Designing a small helical binder for a DUF4913 domain protein

The surface our binder covers belongs to a DUF4913 domain-containing protein from Micrococcaceae. Its helices present a patch of nonpolar side chains with acidic residues nearby, and loops complete the site. The binder is a miniprotein of 63 residues. Every structure and outcome here is computed, and nothing is measured in a laboratory.

Target sequence: MTAQDQDPEKPSLIYGSAEEFLHLQLLPSYNRIIDSRNGKWCRQWYLHPEALSRVDALWQAWEHFRLVPATGMSVWWHDHADPHMAILLSQKGPFHACGPDRHHSPEPFPCDYAPAGWFPSEKTTAQGPPRSSR

Starting binder: NALVDEARRMAGAVGNKYEARTIIRYVEKSLERYRLYVDDEEEIERAAAEIEEILAELREMAQ

Folding the sequences together gives this model.
Amino acid sequence: MTAQDQDPEKPSLIYGSAEEFLHLQLLPSYNRIIDSRNGKWCRQWYLHPEALSRVDALWQAWEHFRLVPATGMSVWWHDHADPHMAILLSQKGPFHACGPDRHHSPEPFPCDYAPAGWFPSEKTTAQGPPRSSR
Amino acid sequence: NALVDEARRMAGAVGNKYEARTIIRYVEKSLERYRLYVDDEEEIERAAAEIEEILAELREMAQ
């Protein structure tokens, strides 16, 4: 138990969760028409694996780049916000099957598993070399 | 606690096992981040206990 115990200079988050970031920063930043004809947005965005992952990534990147002088927010917009939001709002994006009041999850793509042993689990390697005291 | 409230809302909205699996991974990741940014160990323990209850429900749905 040593993380953050004595790091008084760690940057404080502006937002406490991806949902707070979405409602207070991300969505207010987009002044455009979003409805079933002009773009797709699902009110239950968090039930779409792709959307959840992209919004979470946008939040984490935003918390970093807001602290980078001069170019940070330009990089965030160009490299993060623009490409992610273009996909999220697209007619063929993760919300393609949803309506304004109706969430509809897509099925996973069909995909075969690899032959046994090709991707052994790495979870059981958490124990590293014996820890030295201090 | 916003982390726990978010997790409860997401768990209550899950409609199939694939959504449950996605939410499990997200909630686990969110708890890991919570431990890194919050200094109050007592609050962390309370939040983690509530989160584990929610995860148990989600894991049943994800079977």

On the binder's first helix, Arg9 forms a salt bridge with target Glu19, while Met10 and Ala13 lie against the nonpolar patch. On the second, the binder's own Glu19 hydrogen-bonds to a target loop, Thr22 and Tyr26 add packing, and Lys29 and Arg33 pair with target Asp56. This is our first working design, and each mutant is made from, and compared with, the best design so far.

Suppose we introduce Met10→Phe, Ala11→Lys and Leu36→Tyr. What happens to binding? It is predicted to decrease. Met10 rests on target Tyr46 and Leu52, whereas Ala11 has no steady contact and Leu36 only grazes target Lys10. The mutant cannot be placed reliably on the target, and with three edits together we cannot single out a cause. None is kept.

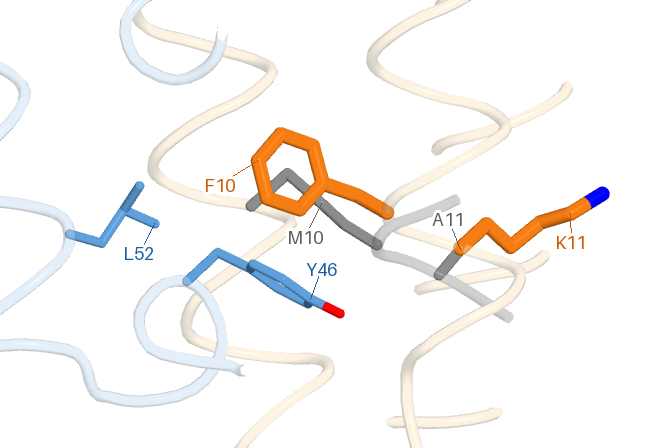
Met10→Phe and Ala11→Lys are shown with target Tyr46 and Leu52, with old side chains in gray, new ones in orange and target residues in blue. Dashes in these pictures mark polar contacts in a single prediction; the discussion ignores those that don't recur across predictions.

Would Arg33→Lys compromise the binder's hold? Yes, the prediction is that it would. Arg33 forms a salt bridge with target Asp56, and although lysine keeps the charge, the mutant's position is uncertain. Perhaps the site needs arginine's longer reach and its broad, hydrogen-bonding tip. Arginine stays.

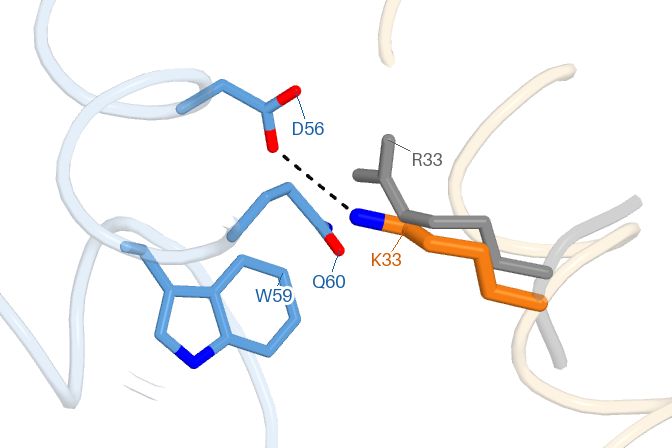
Arg33→Lys is shown with target Asp56, Trp59 and Gln60.

A quick check on Asn16→Asp, Arg33→Lys and Leu36→Phe: gain, loss or wash? A predicted loss. Asn16, in the binder's loop, just brushes target Ser105, much as Leu36 brushes target Lys10. No dependable complex emerges. The lysine edit, already unfavorable alone, could account for the result, so we learn little about the other two and keep the working design.

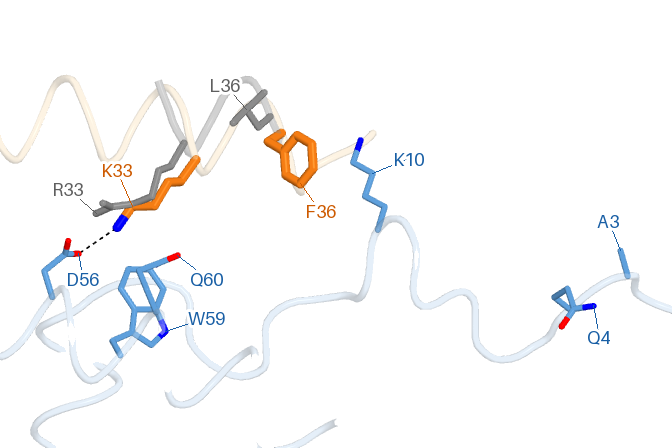
Arg33→Lys and Leu36→Phe appear with target residues including Lys10, Asp56 and Trp59.

If we make Glu6→Gln, Tyr18→Leu and Ile23→Thr, how does binding respond? Computed binding goes down. Glu6 sits near the like charge of target Glu19, Tyr18 lies against target Pro108, and Ile23 skims target Tyr46 and Leu52. Any relief of repulsion may be outweighed by poorer packing from the smaller side chains, but the new contacts are too uncertain to say. We drop all three.

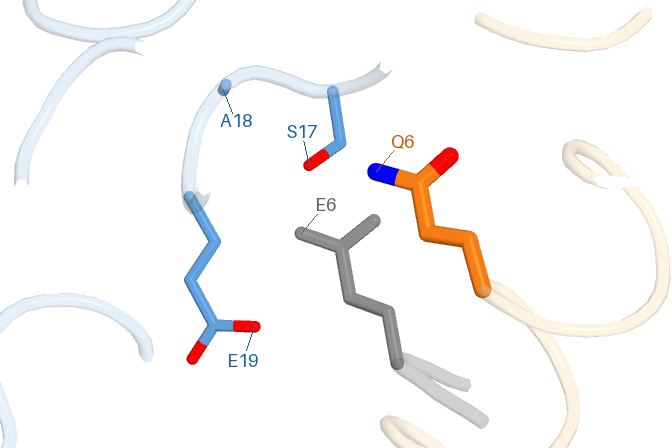
Glu6→Gln is drawn beside target Ser17, Ala18 and Glu19.

Is Ala13→His likely to loosen the hold? Unlikely; the predicted hold stays about the same. Alanine touches target Leu47, and histidine reaches target Tyr46 as well. The larger ring fits, yet its extra contact brings no clear benefit, possibly because partly burying a polar group has a cost. We stay with alanine.

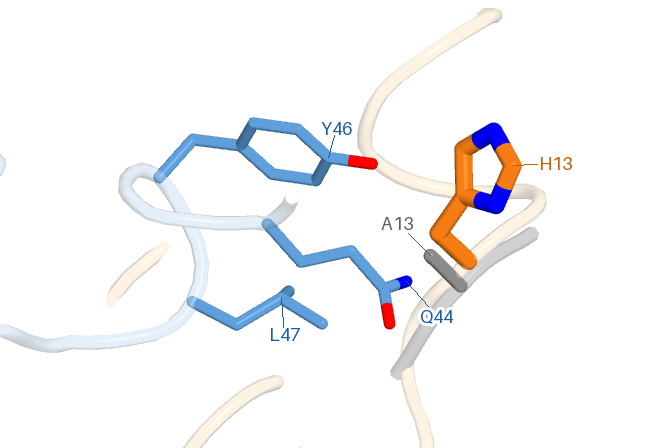
Ala13→His is shown with target Gln44, Tyr46 and Leu47.

Now Thr22→Trp: gain, loss or wash? The model says loss. Threonine, on the second helix, sits against target Pro49, and with tryptophan there the binder finds no well-defined position. A plausible reading is that the double ring is too bulky for this spot. Threonine remains.

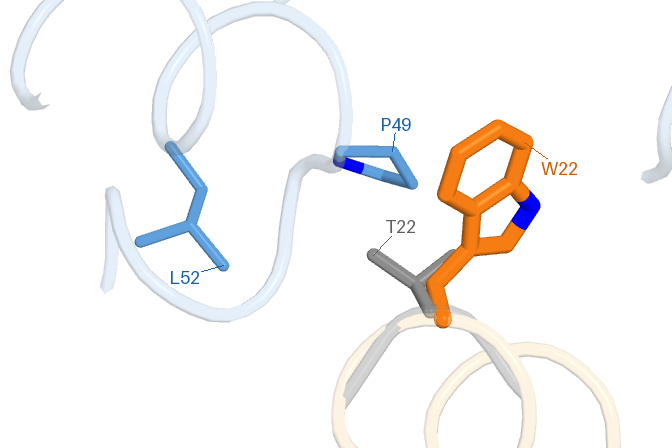
Thr22→Trp appears beside target Pro49 and Leu52.

What happens to binding with Glu6→Ala alone? It is expected to weaken. You might think that removing a negative charge near target Glu19 would help, but the mutant has no trustworthy placement. The starting contacts do not explain this; the glutamate may contribute something that outweighs the repulsion. We leave it in place.

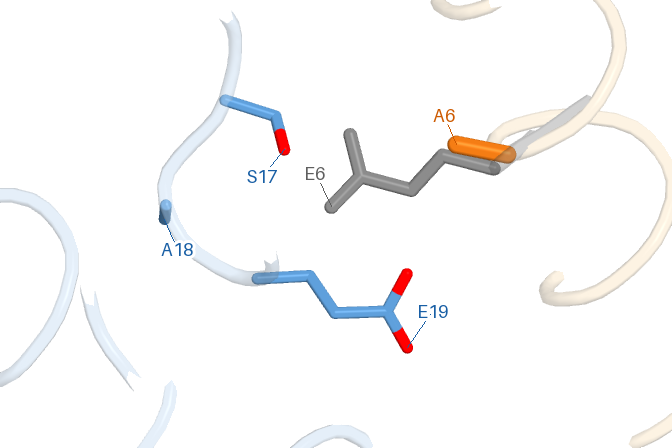
Glu6→Ala is shown with target Ser17, Ala18 and Glu19.

Would Glu6→Ser, Tyr18→Phe and Leu36→Glu compromise the hold? Probably, since modelled binding falls. These edits shorten position 6, remove the hydroxyl from the ring that meets target Pro108, and put an acid near target Lys10. That last pairing sounds attractive, but there is no reliable structure to show a salt bridge or to separate the effects. The mutant is set aside.

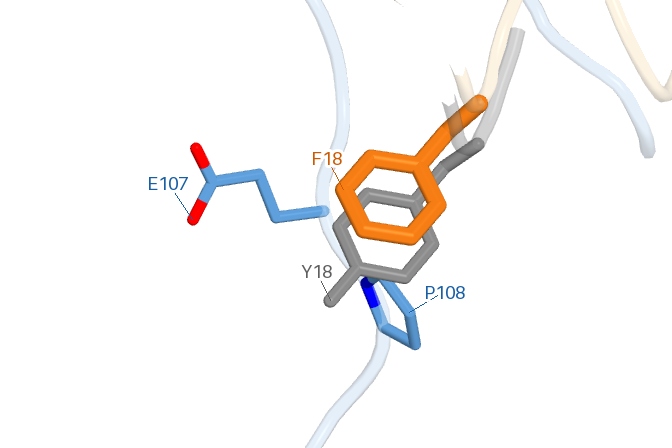
Tyr18→Phe is drawn with target Glu107 and Pro108.

Take Glu6→Tyr, Ala13→Met and Lys29→Tyr together: gain, loss or wash? A computed loss. Tyrosine cannot replace the salt bridge from Lys29 to target Asp56, and the other edits add bulk near target Glu19 and Leu47. Any of these could matter, and how the mutant sits is unresolved. The working design stands.

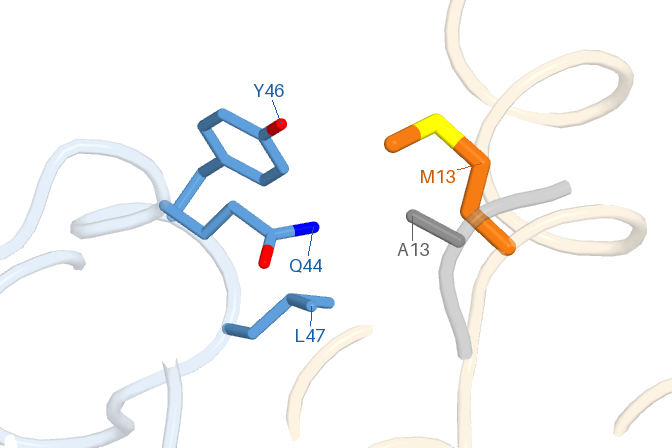
Ala13→Met appears with target Gln44, Tyr46 and Leu47.

Suppose we introduce Glu19→Ser, Tyr26→Lys and Tyr37→Val in the binder. What does binding do? It is predicted to fall sharply. Binder Glu19 lies against target Leu47 and Ser105 and hydrogen-bonds to His103 and Ser105. Tyr26 covers target Leu52 and Asp56, and Tyr37 meets target Leu13. The mutant has no convincing fit, presumably because contacts along much of the second helix are disturbed at once. We discard it.

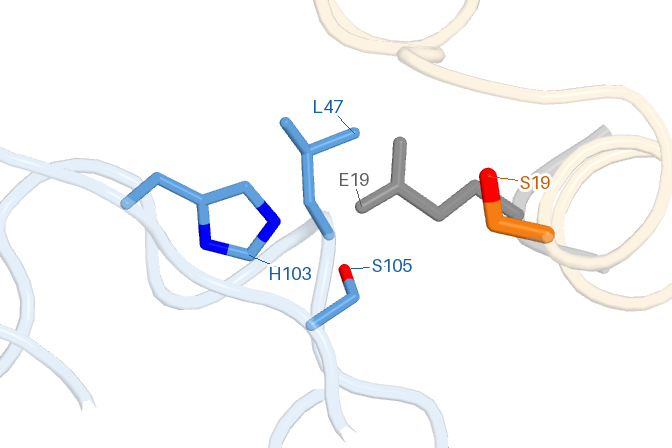
Binder Glu19→Ser, laid onto the working design's pose, is shown with target Leu47, His103 and Ser105.

Would Glu6→Leu weaken the grip? Yes, according to the prediction. Leucine retains bulk while removing the like charge beside target Glu19, yet the complex is poorly defined. Since alanine and leucine both fare worse on their own, the useful feature may be glutamate's polar end. Glu6 stays.

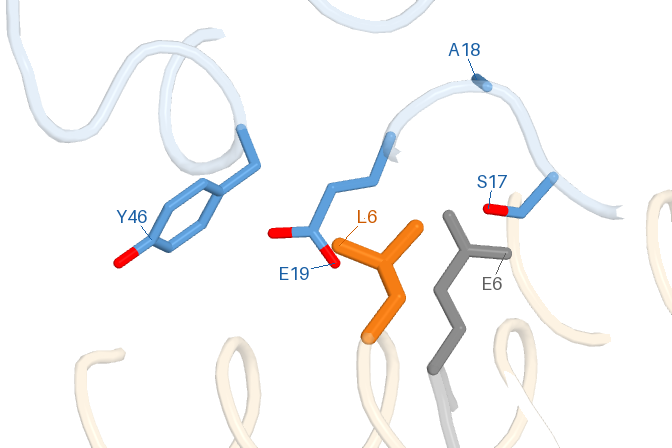
Glu6→Leu is drawn with target Ser17, Ala18, Glu19 and Tyr46.

How about Arg9→Val, Tyr26→Phe and Arg35→His: gain, loss or wash? A loss in predicted binding. Valine cannot make Arg9's salt bridge to target Glu19, and phenylalanine lacks the hydroxyl of the tyrosine beside target Leu52 and Asp56. Arg35 has no steady partner on the target. The missing bridge is a reasonable suspect, though an uncertain structure leaves that open. Nothing carries forward.

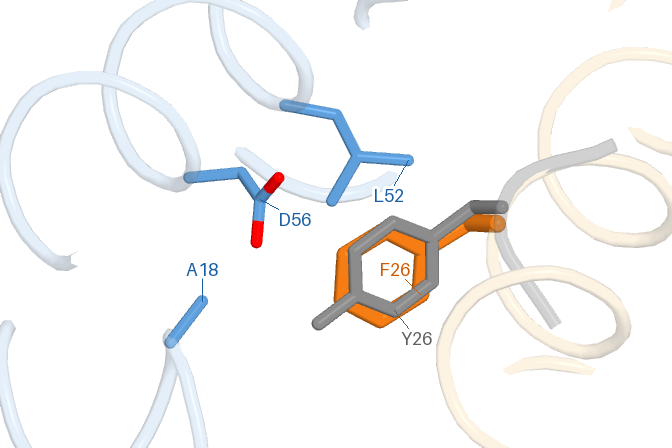
Tyr26→Phe is shown with target Ala18, Leu52 and Asp56.

If we make Leu3→Phe, Met10→Phe and Glu32→Pro, what happens to binding? It is predicted to increase greatly, and this mutant becomes the working design. Where Met10 touches target Tyr46 and Leu52, Phe10 lies against target Glu19, Trp45 and Tyr46, giving its ring aromatic neighbors. Phe3 gains a glancing contact with target Gly16, and position 32 has no steady target contact before or after. Elsewhere, binder Ala2 now meets target Gly16, and Glu6 rests on target Ser17 and hydrogen-bonds to the backbone of target Ala18. Binder Glu19 loses its packing against target Ser105.

The first helix appears better seated, and Phe10 is a tempting explanation. But remember that the same edit appears in our first mutant, which fares worse. Phe3 may contribute, as may Pro32, since proline can bend a helix. The credit belongs to the three together.

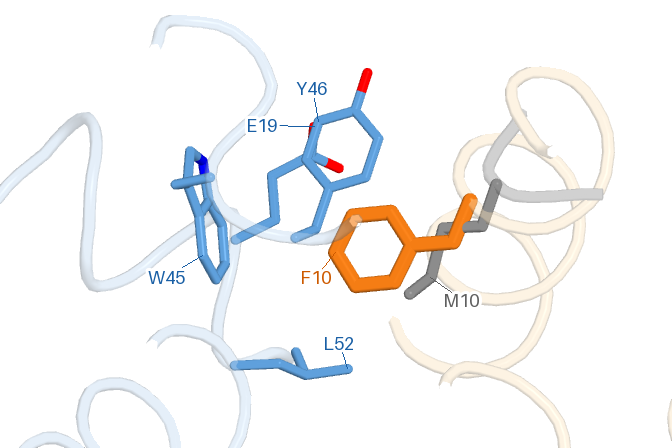
Met10→Phe appears with target Glu19, Trp45, Tyr46 and Leu52.

Would Leu36→Tyr compromise the hold? Unlikely; the hold is predicted to tighten. Leucine scarcely reaches target Lys10, whereas tyrosine packs against it, plausibly because a flat ring suits lysine's long hydrocarbon stem. Binder Tyr37 also gains contact with Lys10, and Arg33 with target Trp59. This edit too is part of the first mutant, but here it is isolated and earns the credit. It joins the working design.

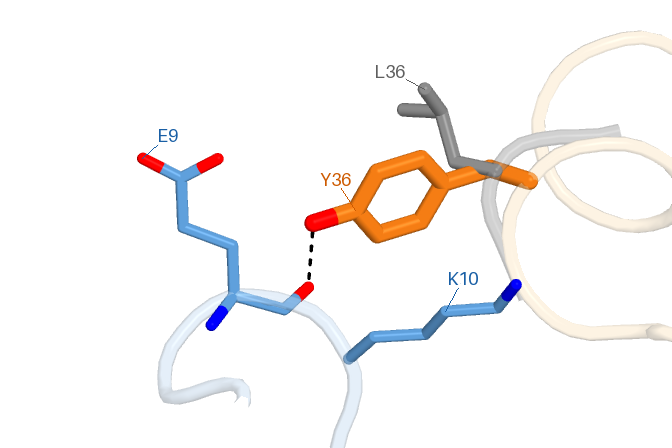
Leu36→Tyr is drawn beside target Glu9 and Lys10.

A quick check on Ala13→Leu, Glu19→Ser and Thr22→Leu: gain, loss or wash? A large predicted loss. Ala13 now nestles against target Tyr46 and Leu47, and Thr22 against target Pro49, so leucines may crowd both spots. Serine is probably too short to keep binder Glu19's hydrogen bonds to target His103 and Ser105. Without a credible placement these remain inferences, and we keep none of the edits.

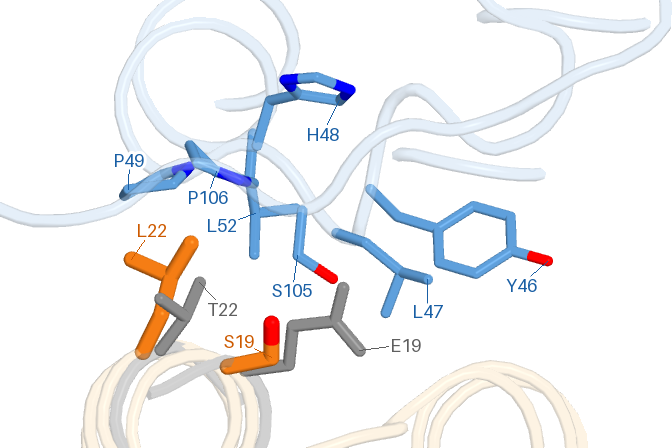
Binder Glu19→Ser and Thr22→Leu, laid onto the working design's pose, appear with target residues including Leu47, Pro49 and Ser105.

What becomes of binding with Arg9→His, Glu19→Thr and Tyr37→His? Computed binding drops steeply. Histidine, shorter and mostly neutral, is an unlikely substitute in Arg9's salt bridge with target Glu19. Threonine lacks binder Glu19's reach toward target His103 and Ser105, and position 37 offers a smaller ring to target Lys10, Pro11 and Leu13. The new contacts cannot be read with confidence, and the working design is unchanged.

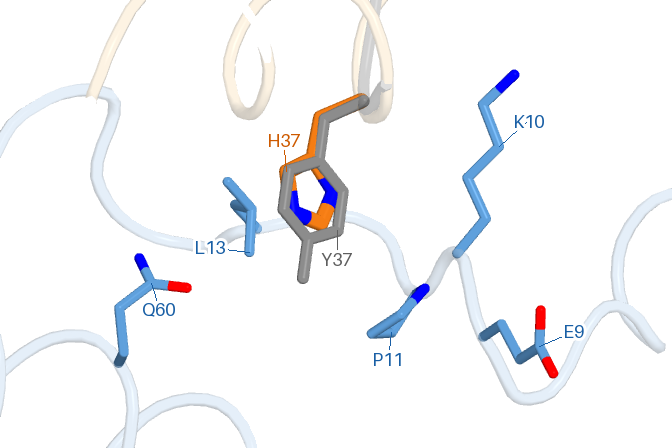
Tyr37→His, laid onto the working design's pose, is shown with target residues including Lys10, Pro11 and Leu13.

Are Ala2→Asp, Ala13→Met and Thr22→Val likely to compromise the hold? Yes, and severely, the model predicts. The original residues touch target Gly16, the Tyr46 and Leu47 pair, and Pro49, respectively. The edits add a charge, add bulk and remove a hydroxyl, any of which might upset a close fit, but no clear arrangement emerges to tell us which. This mutant is also left behind.

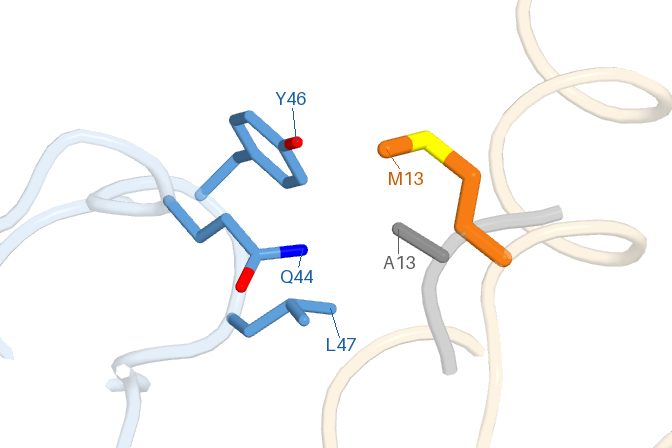
Ala13→Met is drawn with target Gln44, Tyr46 and Leu47.

The best design overall therefore carries Leu3→Phe, Met10→Phe, Glu32→Pro and Leu36→Tyr. Its predicted binding is far better than that of the starting design, and its interface is modelled with confidence.

Final binder: NAFVDEARRFAGAVGNKYEARTIIRYVEKSLPRYRYYVDDEEEIERAAAEIEEILAELREMAQ

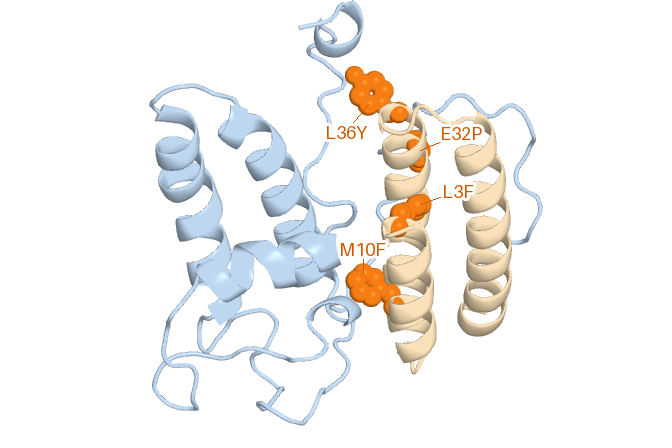
The final complex shows the target in pale blue and the binder in pale orange, with side chains that differ from the start as orange spheres.

So what does this target want from a binder? Along the first helix, the predictions favor a design with aromatic Phe10 against target Trp45 and Tyr46, in the company of Phe3 and, on the second helix, Pro32. Small alanines serve at positions 2 and 13, although histidine is tolerated at 13 in the starting design. Positive Arg9 pairs with target Glu19, and Glu6 hydrogen-bonds to the target backbone at Ala18 and Glu19 despite the nearby like charge.

Along the second helix, they favor a glutamate at binder position 19 reaching target His103 and Ser105, a compact Thr22 against target Pro49, and Lys29 and Arg33 at target Asp56. Tyrosines at 18, 26, 36 and 37 supply broad packing, with the clearest evidence for Tyr36 against target Lys10. Single edits argue against alanine or leucine at 6, tryptophan at 22 and lysine at 33. Shortening binder Glu19 also looks risky: every mutant that does so is predicted to bind far worse, though each carries other edits too.